# Editing a nanobody against a CopG domain protein

The target is a ribbon-helix-helix CopG domain-containing protein from Chromatiaceae.

Target sequence: MKTTVRMTSAMRESLRNAAKAYGGKGKSRWVREALEALNADDPCLTTVGHGESAFVPECSDQVILGPGDSDLLEQMVARIRKQDPLAEGVQSQILRAAIRGRLQRST

Starting nanobody, numbered sequentially along the chain: DVQLVESGGGLVQPGGSLRLSCAYSGSSFSPSAMDWYRQAPGKERELVAGIFRRGSTKADSTNYADSVKGRFTISRDSAKNTVYLQMNSLKPEDTAVYYCNAFERVAGRAQYYWGQGTQVTVSS

Backbone model:
């Protein structure tokens, strides 16, 4: 599944720099691993949205998810929407939390 | 109902120290994350430090902007409903209004709360 993630220019640069160790198409693998780590570390999704009260996502990046990670992402979206059915931008918010969480652990 | 009150700002010479406090209150308010932001005149508000809990552990995790690592320390006293920012080795570029921010996810909704800010001025 090809997915667009809304983000800041700073986050996109950090993501691309972090993924360089994976080679030319390693960005999607890096993000898939980040999503799996978020699920393991924060299954209640309490950190999704943290730090985003003044957030303006001015750019985007594309990520390719395999079937297992696509299903996981859909389940995470459903967990949030079950409690807030009118939530918007949840998919990008989850993926940003995953990316942010992995970047913080790397530094 | 939720209130955040910053204190501890002031004028200090370069190389000095200040300790900011953010007291929070509200019925049933138990934020999972507390952050310090700052905004200098003519600049965008930026994250300085954050303290937060991940879902499976009650231990706090922290993060810092690169510009303050090693000089600033965030801590939390949950019994006093207060978050602190210890600022050491202050520089003129740390001059800003410092804001406390609280984050929680309630019923699936991301909720953000801001204090009114406290001025920190570093000048000789």
């Amino acid at each position: 599944m090809k997915t667009t993630v809304r983000m800041t220019s700073a986050m996109r640069e950090s993501l691309r720099n972090a993924a360089k160790a994976y080679g030319g198409k390693g960005k999607s693998r890096w993000v898939r691993e980040a999503l799996e780590a978020l699920n393991a570390d924060d299954p209640c999704l309490t950190t999704v949205g943290h730090g985003e009260s003044a957030f303006v996502p001015e750019c985007s990046d594309q990520v390719i998810l395999g079937p297992g990670d696509s299903d996981l992402l859909e389940q995470m979206v459903a967990r949030i929407r079950k409690q807030d059915p009118l939530a918007e931008g949840v998919q990008s918010q989850i993926l940003r939390a995953a990316i942010r969480g992995r970047l913080q652990r790397s530094t | 109902d939720v209130q955040l009150v910053e204190s501890g700002g002031g004028l200090v010479q370069p190389g000095g120290s200040l300790r900011l406090s953010c007291a929070y209150s509200g019925s049933s308010f138990s934020p999972s994350a507390m952050d310090w932001y700052r905004q200098a005149p003519g600049k965008e508000r930026e994250l300085v430090a954050g303290i937060f809990r991940r879902g499976s552990t009650k231990a706090d995790s922290t993060n810092y902007a690169d510009s303050v690592k090693g000089r600033f320390t965030i801590s939390r006293d949950s019994a006093k409903n207060t978050v602190y920012l210890q600022m050491n080795s202050l520089k003129p570029e740390d001059t800003a209004v410092y804001y406390c921010n609280a984050f929680e996810r309630v019923a699936g909704r991301a909720q953000y709360y801001w204090g009114q800010g406290t001025q920190v001025t570093v000048s000789s």

All structures and binding effects here come from computation, not from experiment.

## 1. p.Asp35Trp/p.Phe103Leu

Is the p.Asp35Trp/p.Phe103Leu variant a predicted improvement over the starting design, our first incumbent? No, it is a step backward.

In the incumbent, Asp35 in CDR1 hydrogen-bonds to target His50 and rests against it, while Phe103 in CDR3 lies against target Gly49 and His50. The variant cannot be placed reliably on the target. Tryptophan may crowd the histidine and leucine may cover it less well, but the two effects cannot be separated.

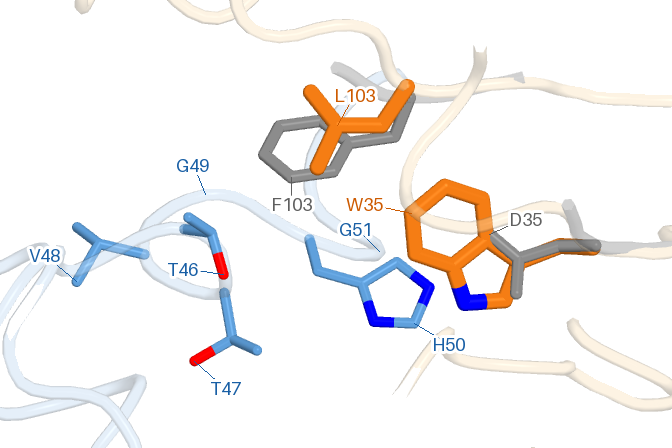
p.Asp35Trp/p.Phe103Leu is laid onto the earlier pose near target Thr46 to Gly51, with old side chains gray, new ones orange and target residues blue. Each close-up shows one of several predicted models, with close polar atoms joined by dashes; the text follows the consensus of the predictions, so the two can differ.

## 2. p.Asp35Ser

Can p.Asp35Ser be regarded as beneficial for engaging the target? No, it is predicted to be detrimental.

Again, no dependable pose emerges. Serine can form hydrogen bonds, but it is shorter than aspartate and uncharged, so it may be a poorer partner for target His50. Asp35 stays.

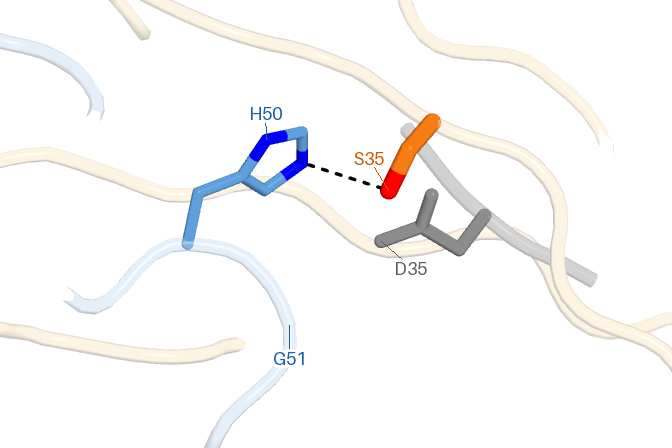
p.Asp35Ser is shown with target His50 and Gly51.

## 3. p.Gly108Tyr

If p.Gly108Tyr is the only difference from the incumbent, does predicted binding remain the same? No, it increases greatly, and this variant becomes the incumbent.

Gly108 in CDR3 offers only a backbone hydrogen bond to target Gln83. Tyrosine instead settles against target Cys44 and Leu45 in a loop and Arg79, Ile80 and Gln83 in a helix. Its broad ring probably buries nonpolar surface that glycine leaves uncovered.

Other contacts shift too. Framework Tyr37 gains a hydrogen bond to the backbone of target Ser53 and leans on that residue and target Ala54. The binder's Asp35 lets go of target His50, and its Tyr112 loses a hydrogen bond to the backbone of target Gly49. A large gain can evidently come with some lost hydrogen bonds.

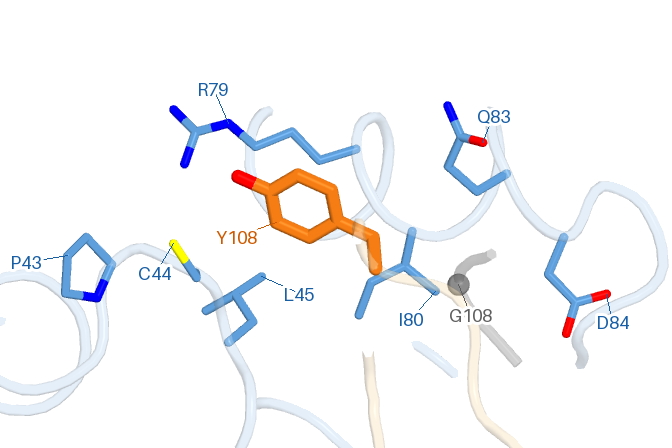
p.Gly108Tyr is shown with target Pro43, Cys44, Leu45, Arg79, Ile80, Gln83 and Asp84.

## 4. p.Arg54Ser/p.Tyr108Gly

What does p.Arg54Ser/p.Tyr108Gly do to predicted affinity? It lowers it sharply.

The binder's Arg54, in CDR2, touches target Thr47 and sits near the target's Arg105, a like charge. Serine removes that possible repulsion, but the variant also gives up the Tyr108 ring and has no trustworthy pose. The missing ring is the likely cause, and the serine's own effect remains unknown.

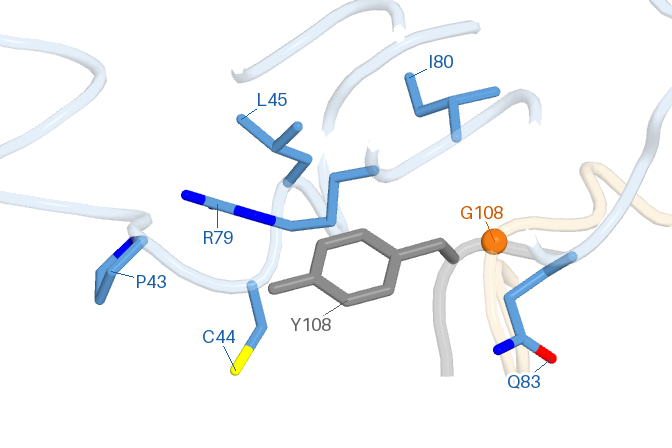
p.Tyr108Gly is shown with target Pro43, Cys44, Leu45, Arg79, Ile80 and Gln83.

## 5. p.Phe103Tyr

Does p.Phe103Tyr improve complementarity at the interface? No, predicted binding worsens.

The binder's Phe103 now covers target Val48, Gly49 and His50. Tyrosine keeps the Gly49 and His50 contacts but trades packing against Val48 for a hydrogen bond to its backbone. That bond may not repay the cost of taking a hydroxyl out of water, so phenylalanine stays.

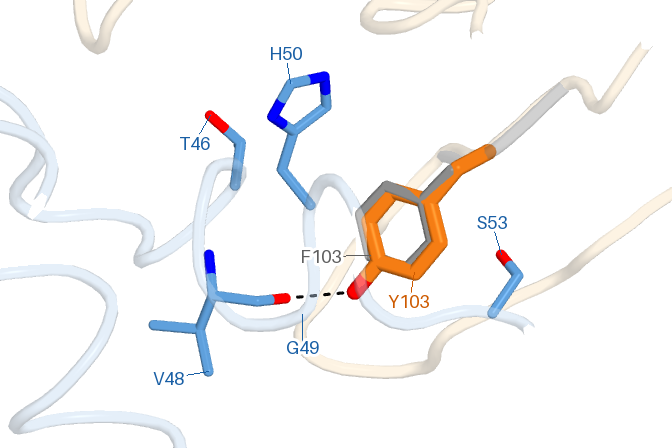
p.Phe103Tyr is shown with target Thr46, Val48, Gly49, His50 and Ser53.

## 6. p.Pro31Ile

Is the predicted binding of the p.Pro31Ile variant stronger or weaker? Neither; it is about equal.

Position 31 is in CDR1, but neither proline nor isoleucine makes lasting contact with the target. A hydrophobic side chain presumably adds little when it has nothing to rest against. The incumbent keeps Pro31.

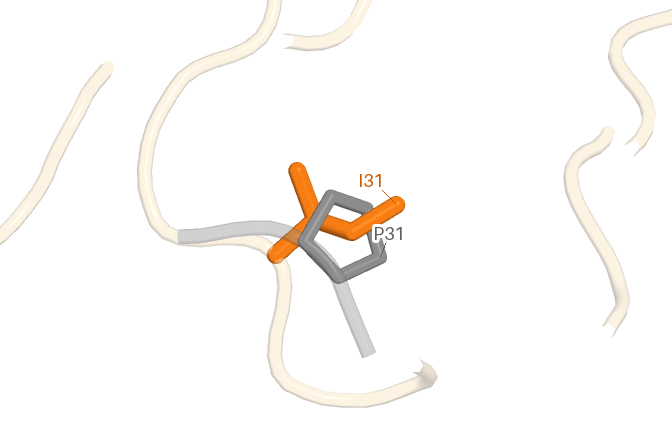
p.Pro31Ile is shown with no target residue close enough to draw.

## 7. p.Phe103Thr

Is the p.Phe103Thr variant a predicted improvement over the incumbent? No, it is a setback.

The binder adopts a different pose, in which Thr103 hydrogen-bonds to target Lys82 instead of covering target Val48 to His50. A small polar side chain probably cannot replace the flat, nonpolar face that helps seat the binder on this loop.

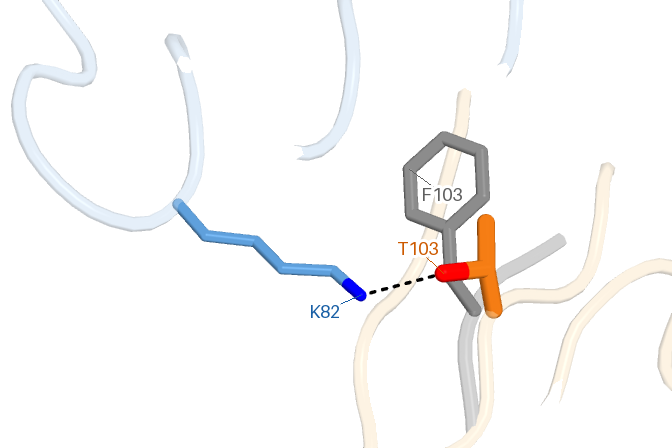
p.Phe103Thr is shown with target Lys82, with the old binder laid onto the new pose.

## 8. p.Arg105Tyr

Can p.Arg105Tyr be regarded as beneficial for engaging the target? No, it is predicted to be highly detrimental.

The binder's Arg105, in CDR3, hydrogen-bonds to target Gln93 and to the backbone of target Leu45 and Val48, while lying along target Thr46 and Val48. With tyrosine, the pose becomes uncertain. Arginine's long, flexible chain ends in several hydrogen-bond donors suited to backbone carbonyls, an arrangement that a rigid ring is unlikely to reproduce.

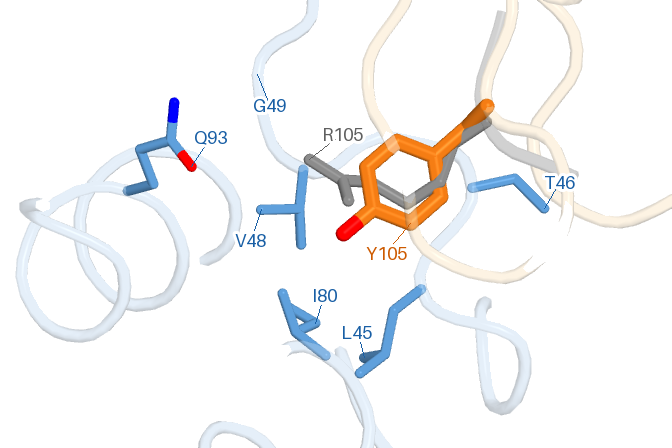
p.Arg105Tyr is shown with target Leu45, Thr46, Val48, Gly49, Ile80 and Gln93.

## 9. p.Tyr108Met

If p.Tyr108Met is the only difference from the incumbent, does predicted binding remain the same? No, it decreases.

Methionine reaches the same target residues as tyrosine: Cys44, Leu45, Arg79, Ile80 and Gln83. Elsewhere, the binder's Asp35 regains its hydrogen bond to target His50, and framework Trp114 loses touch with target Ala54. These contacts do not clearly explain the drop, though a flat, rigid ring may fill the site better than a slender, flexible chain.

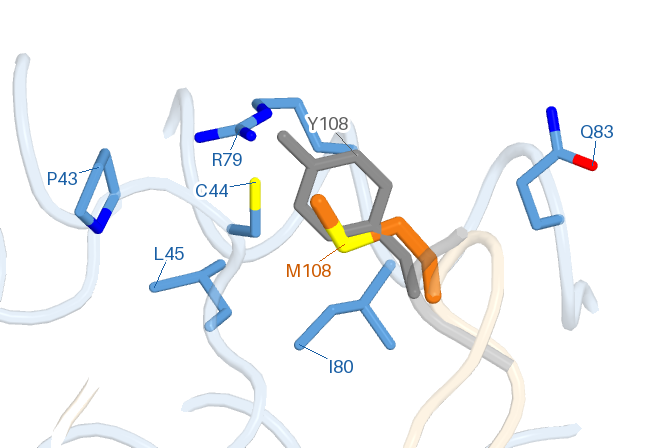
p.Tyr108Met is shown with target Pro43, Cys44, Leu45, Arg79, Ile80 and Gln83.

## 10. p.Phe52Asn/p.Ala107Ser

What does p.Phe52Asn/p.Ala107Ser do to predicted affinity? It raises it, and both edits enter the incumbent.

Phe52 in CDR2 touches target His50 and Gln104, whereas the smaller, polar asparagine touches only His50. Position 107 in CDR3 just grazes target Gln83, as either alanine or serine. The binder's Arg105 also loses its hydrogen bond to target Gln93. The contacts leave the gain unexplained, and neither edit can be credited alone.

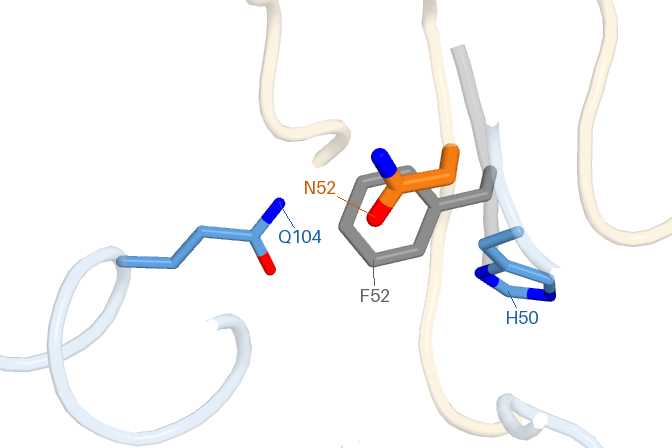
p.Phe52Asn is shown with target His50 and Gln104.

## 11. p.Tyr108Gly

Does p.Tyr108Gly improve complementarity at the interface? No, predicted binding worsens greatly.

Glycine has no side chain to span the target's Cys44 and Leu45 and the helix bearing Arg79, Ile80 and Gln83, and no reliable pose is found. As the only edit, it shows how much the incumbent depends on the tyrosine, even with Asn52 and Ser107 in the binder.

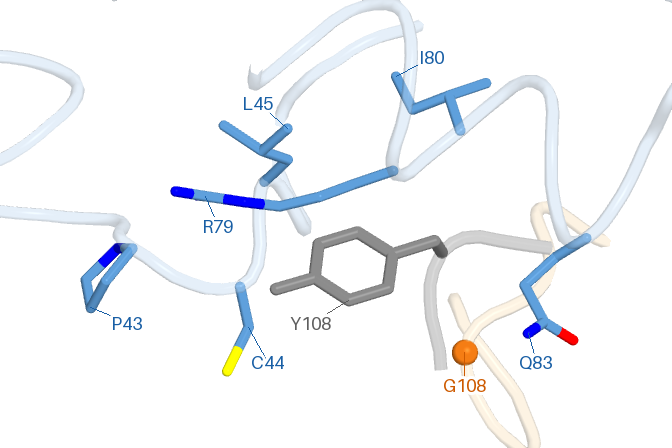
p.Tyr108Gly is laid onto the earlier pose beside target Pro43, Cys44, Leu45, Arg79, Ile80 and Gln83.

## 12. p.Tyr112Ile

Is the predicted binding of the p.Tyr112Ile variant stronger or weaker? Stronger, and it takes over as the incumbent.

Tyr112 in CDR3 rests on target Ser53, and isoleucine does the same, so the contacts offer no clear reason. The tyrosine's hydrogen bond to target Gly49 has been absent since variant 3, and a compact aliphatic side chain may simply fit the remaining space better.

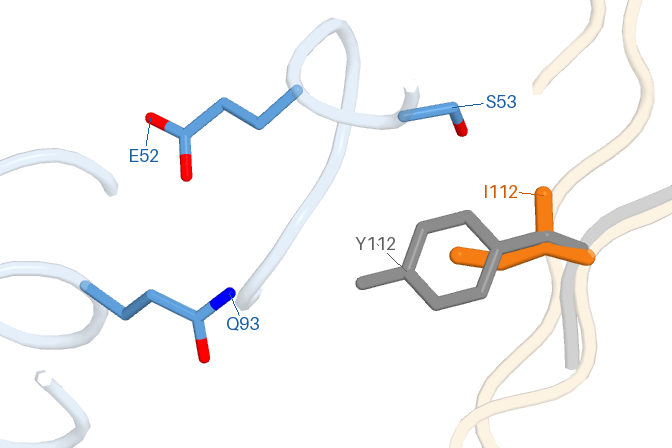
p.Tyr112Ile is shown with target Glu52, Ser53 and Gln93.

## 13. p.Ala33Val

Is the p.Ala33Val variant a predicted improvement over the incumbent? No, it falls behind.

Both alanine and valine touch target His50 from this CDR1 position. With valine, however, the binder's Ser32 loses its hydrogen bond to that histidine and its Asn52 loses contact with it. The branched side chain seems to take up room that these neighbors need, so Ala33 stays.

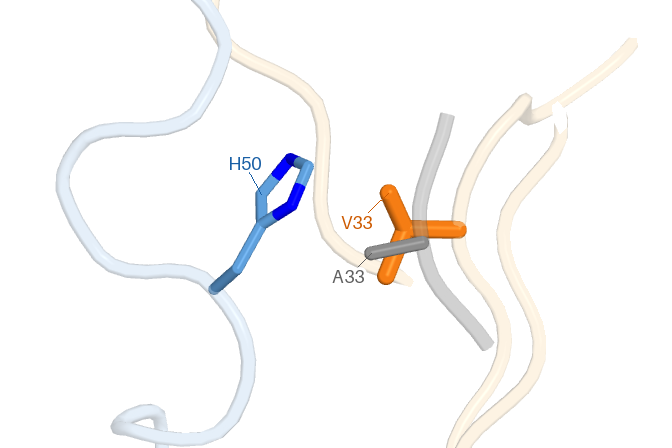
p.Ala33Val is shown with target His50.

## 14. p.Val106Arg/p.Tyr108Gly

Can p.Val106Arg/p.Tyr108Gly be regarded as beneficial for engaging the target? No, the prediction is strongly unfavorable.

Position 106 in CDR3 has no consistent target contact as valine or arginine. Gly108 only brushes target Arg79, Ile80, Gln83 and Asp84, where tyrosine packs firmly against loop and helix.

In the binder, Asp35 gains a hydrogen bond to target His50 while Ser32 loses one. Its Arg105 picks up target Ile80 but loses its bond to the backbone of target Leu45, and its Trp114 leaves target Ala54. Given variant 11, the missing ring is probably enough to explain the decline.

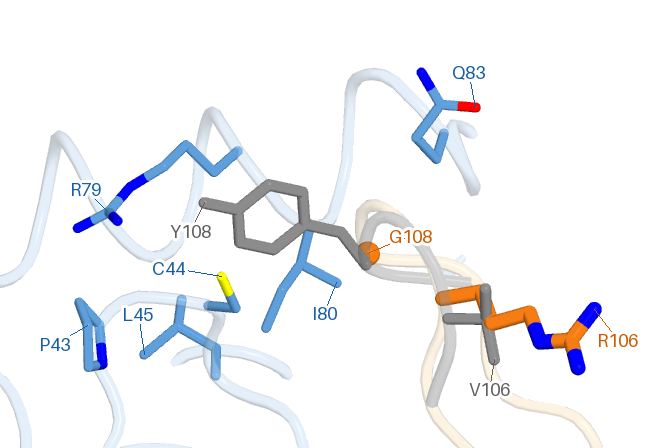
p.Val106Arg/p.Tyr108Gly is shown with target Pro43, Cys44, Leu45, Arg79, Ile80 and Gln83.

## 15. p.Arg105Ala/p.Tyr108Asp

If p.Arg105Ala/p.Tyr108Asp is the only difference from the incumbent, does predicted binding remain the same? No, it decreases steeply.

The variant has no credible pose. Alanine cannot make the binder arginine's hydrogen bonds to the backbone of target Leu45 and Val48. Aspartate replaces the ring with a short, charged group beside the target's nonpolar Leu45 and Ile80, although target Arg79 is also nearby. Both edits are plausibly harmful, but their shares are unknown.

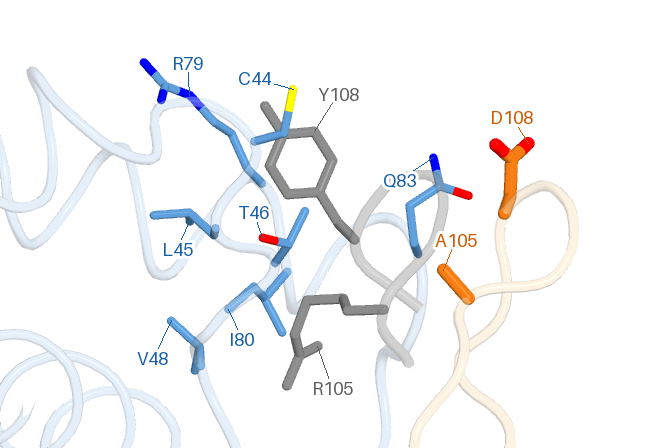
p.Arg105Ala/p.Tyr108Asp is laid onto the earlier pose beside target Cys44, Leu45, Thr46, Val48, Arg79, Ile80 and Gln83.

## 16. p.Tyr108Gly

What does p.Tyr108Gly do to predicted affinity now that the binder carries Ile112? It lowers it markedly.

Glycine merely skims target Ile80, Gln83 and Asp84, giving up the tyrosine's hold on target Cys44, Leu45 and Arg79. The binder's Tyr37 stops packing against target Ser53, and its Arg105 loses the hydrogen bond to the backbone of target Leu45. The ring therefore appears to steady contacts beyond its own, and Tyr108 stays.

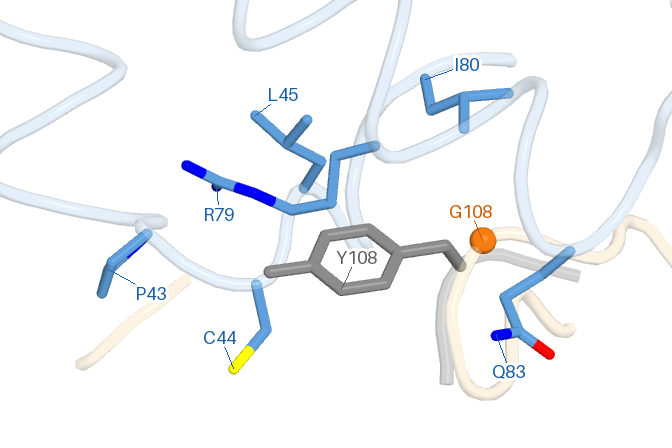
p.Tyr108Gly is shown with target Pro43, Cys44, Leu45, Arg79, Ile80 and Gln83.

## The resulting design and what the predictions favor

The best design is variant 12, p.Phe52Asn/p.Ala107Ser/p.Gly108Tyr/p.Tyr112Ile relative to the start. It is predicted to bind far better than the starting nanobody, with a confidently modelled interface.

Final sequence: DVQLVESGGGLVQPGGSLRLSCAYSGSSFSPSAMDWYRQAPGKERELVAGINRRGSTKADSTNYADSVKGRFTISRDSAKNTVYLQMNSLKPEDTAVYYCNAFERVSYRAQIYWGQGTQVTVSS

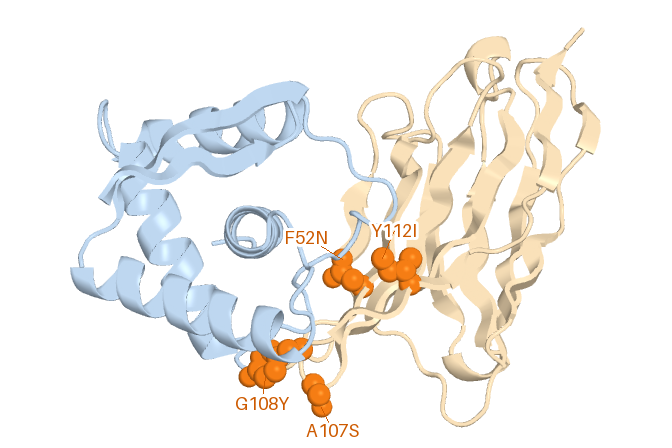
The whole final complex is shown with the target pale blue, the binder pale orange and the side chains that differ from the start as orange spheres.

Above all, the predictions favor a broad ring at binder position 108, bridging target Cys44 and Leu45 with Arg79, Ile80 and Gln83. Tyrosine does better than methionine and far better than glycine. They also favor arginine at binder position 105, bonded to the backbone of target Leu45 and Val48, and phenylalanine at 103, over target Val48 to His50.

Around target His50, the favored arrangement is a small Ala33 that leaves room for the binder's Ser32 and Asn52, though the asparagine is only tested together with Ser107. Binder Asp35 is preferred to serine in the starting design, even though its hydrogen bond later proves dispensable. Beside target Ser53, isoleucine is preferred to tyrosine at binder position 112. Framework Tyr37 and Trp114, never edited here, complete that patch by covering target Ser53 and Ala54.

The predictions argue against removing the ring at binder position 108, replacing the arginine at 105, placing a hydroxyl at 103 or adding bulk at 33. Nor does an extra hydrogen bond guarantee a gain, as several variants acquire one and are still predicted to bind less well.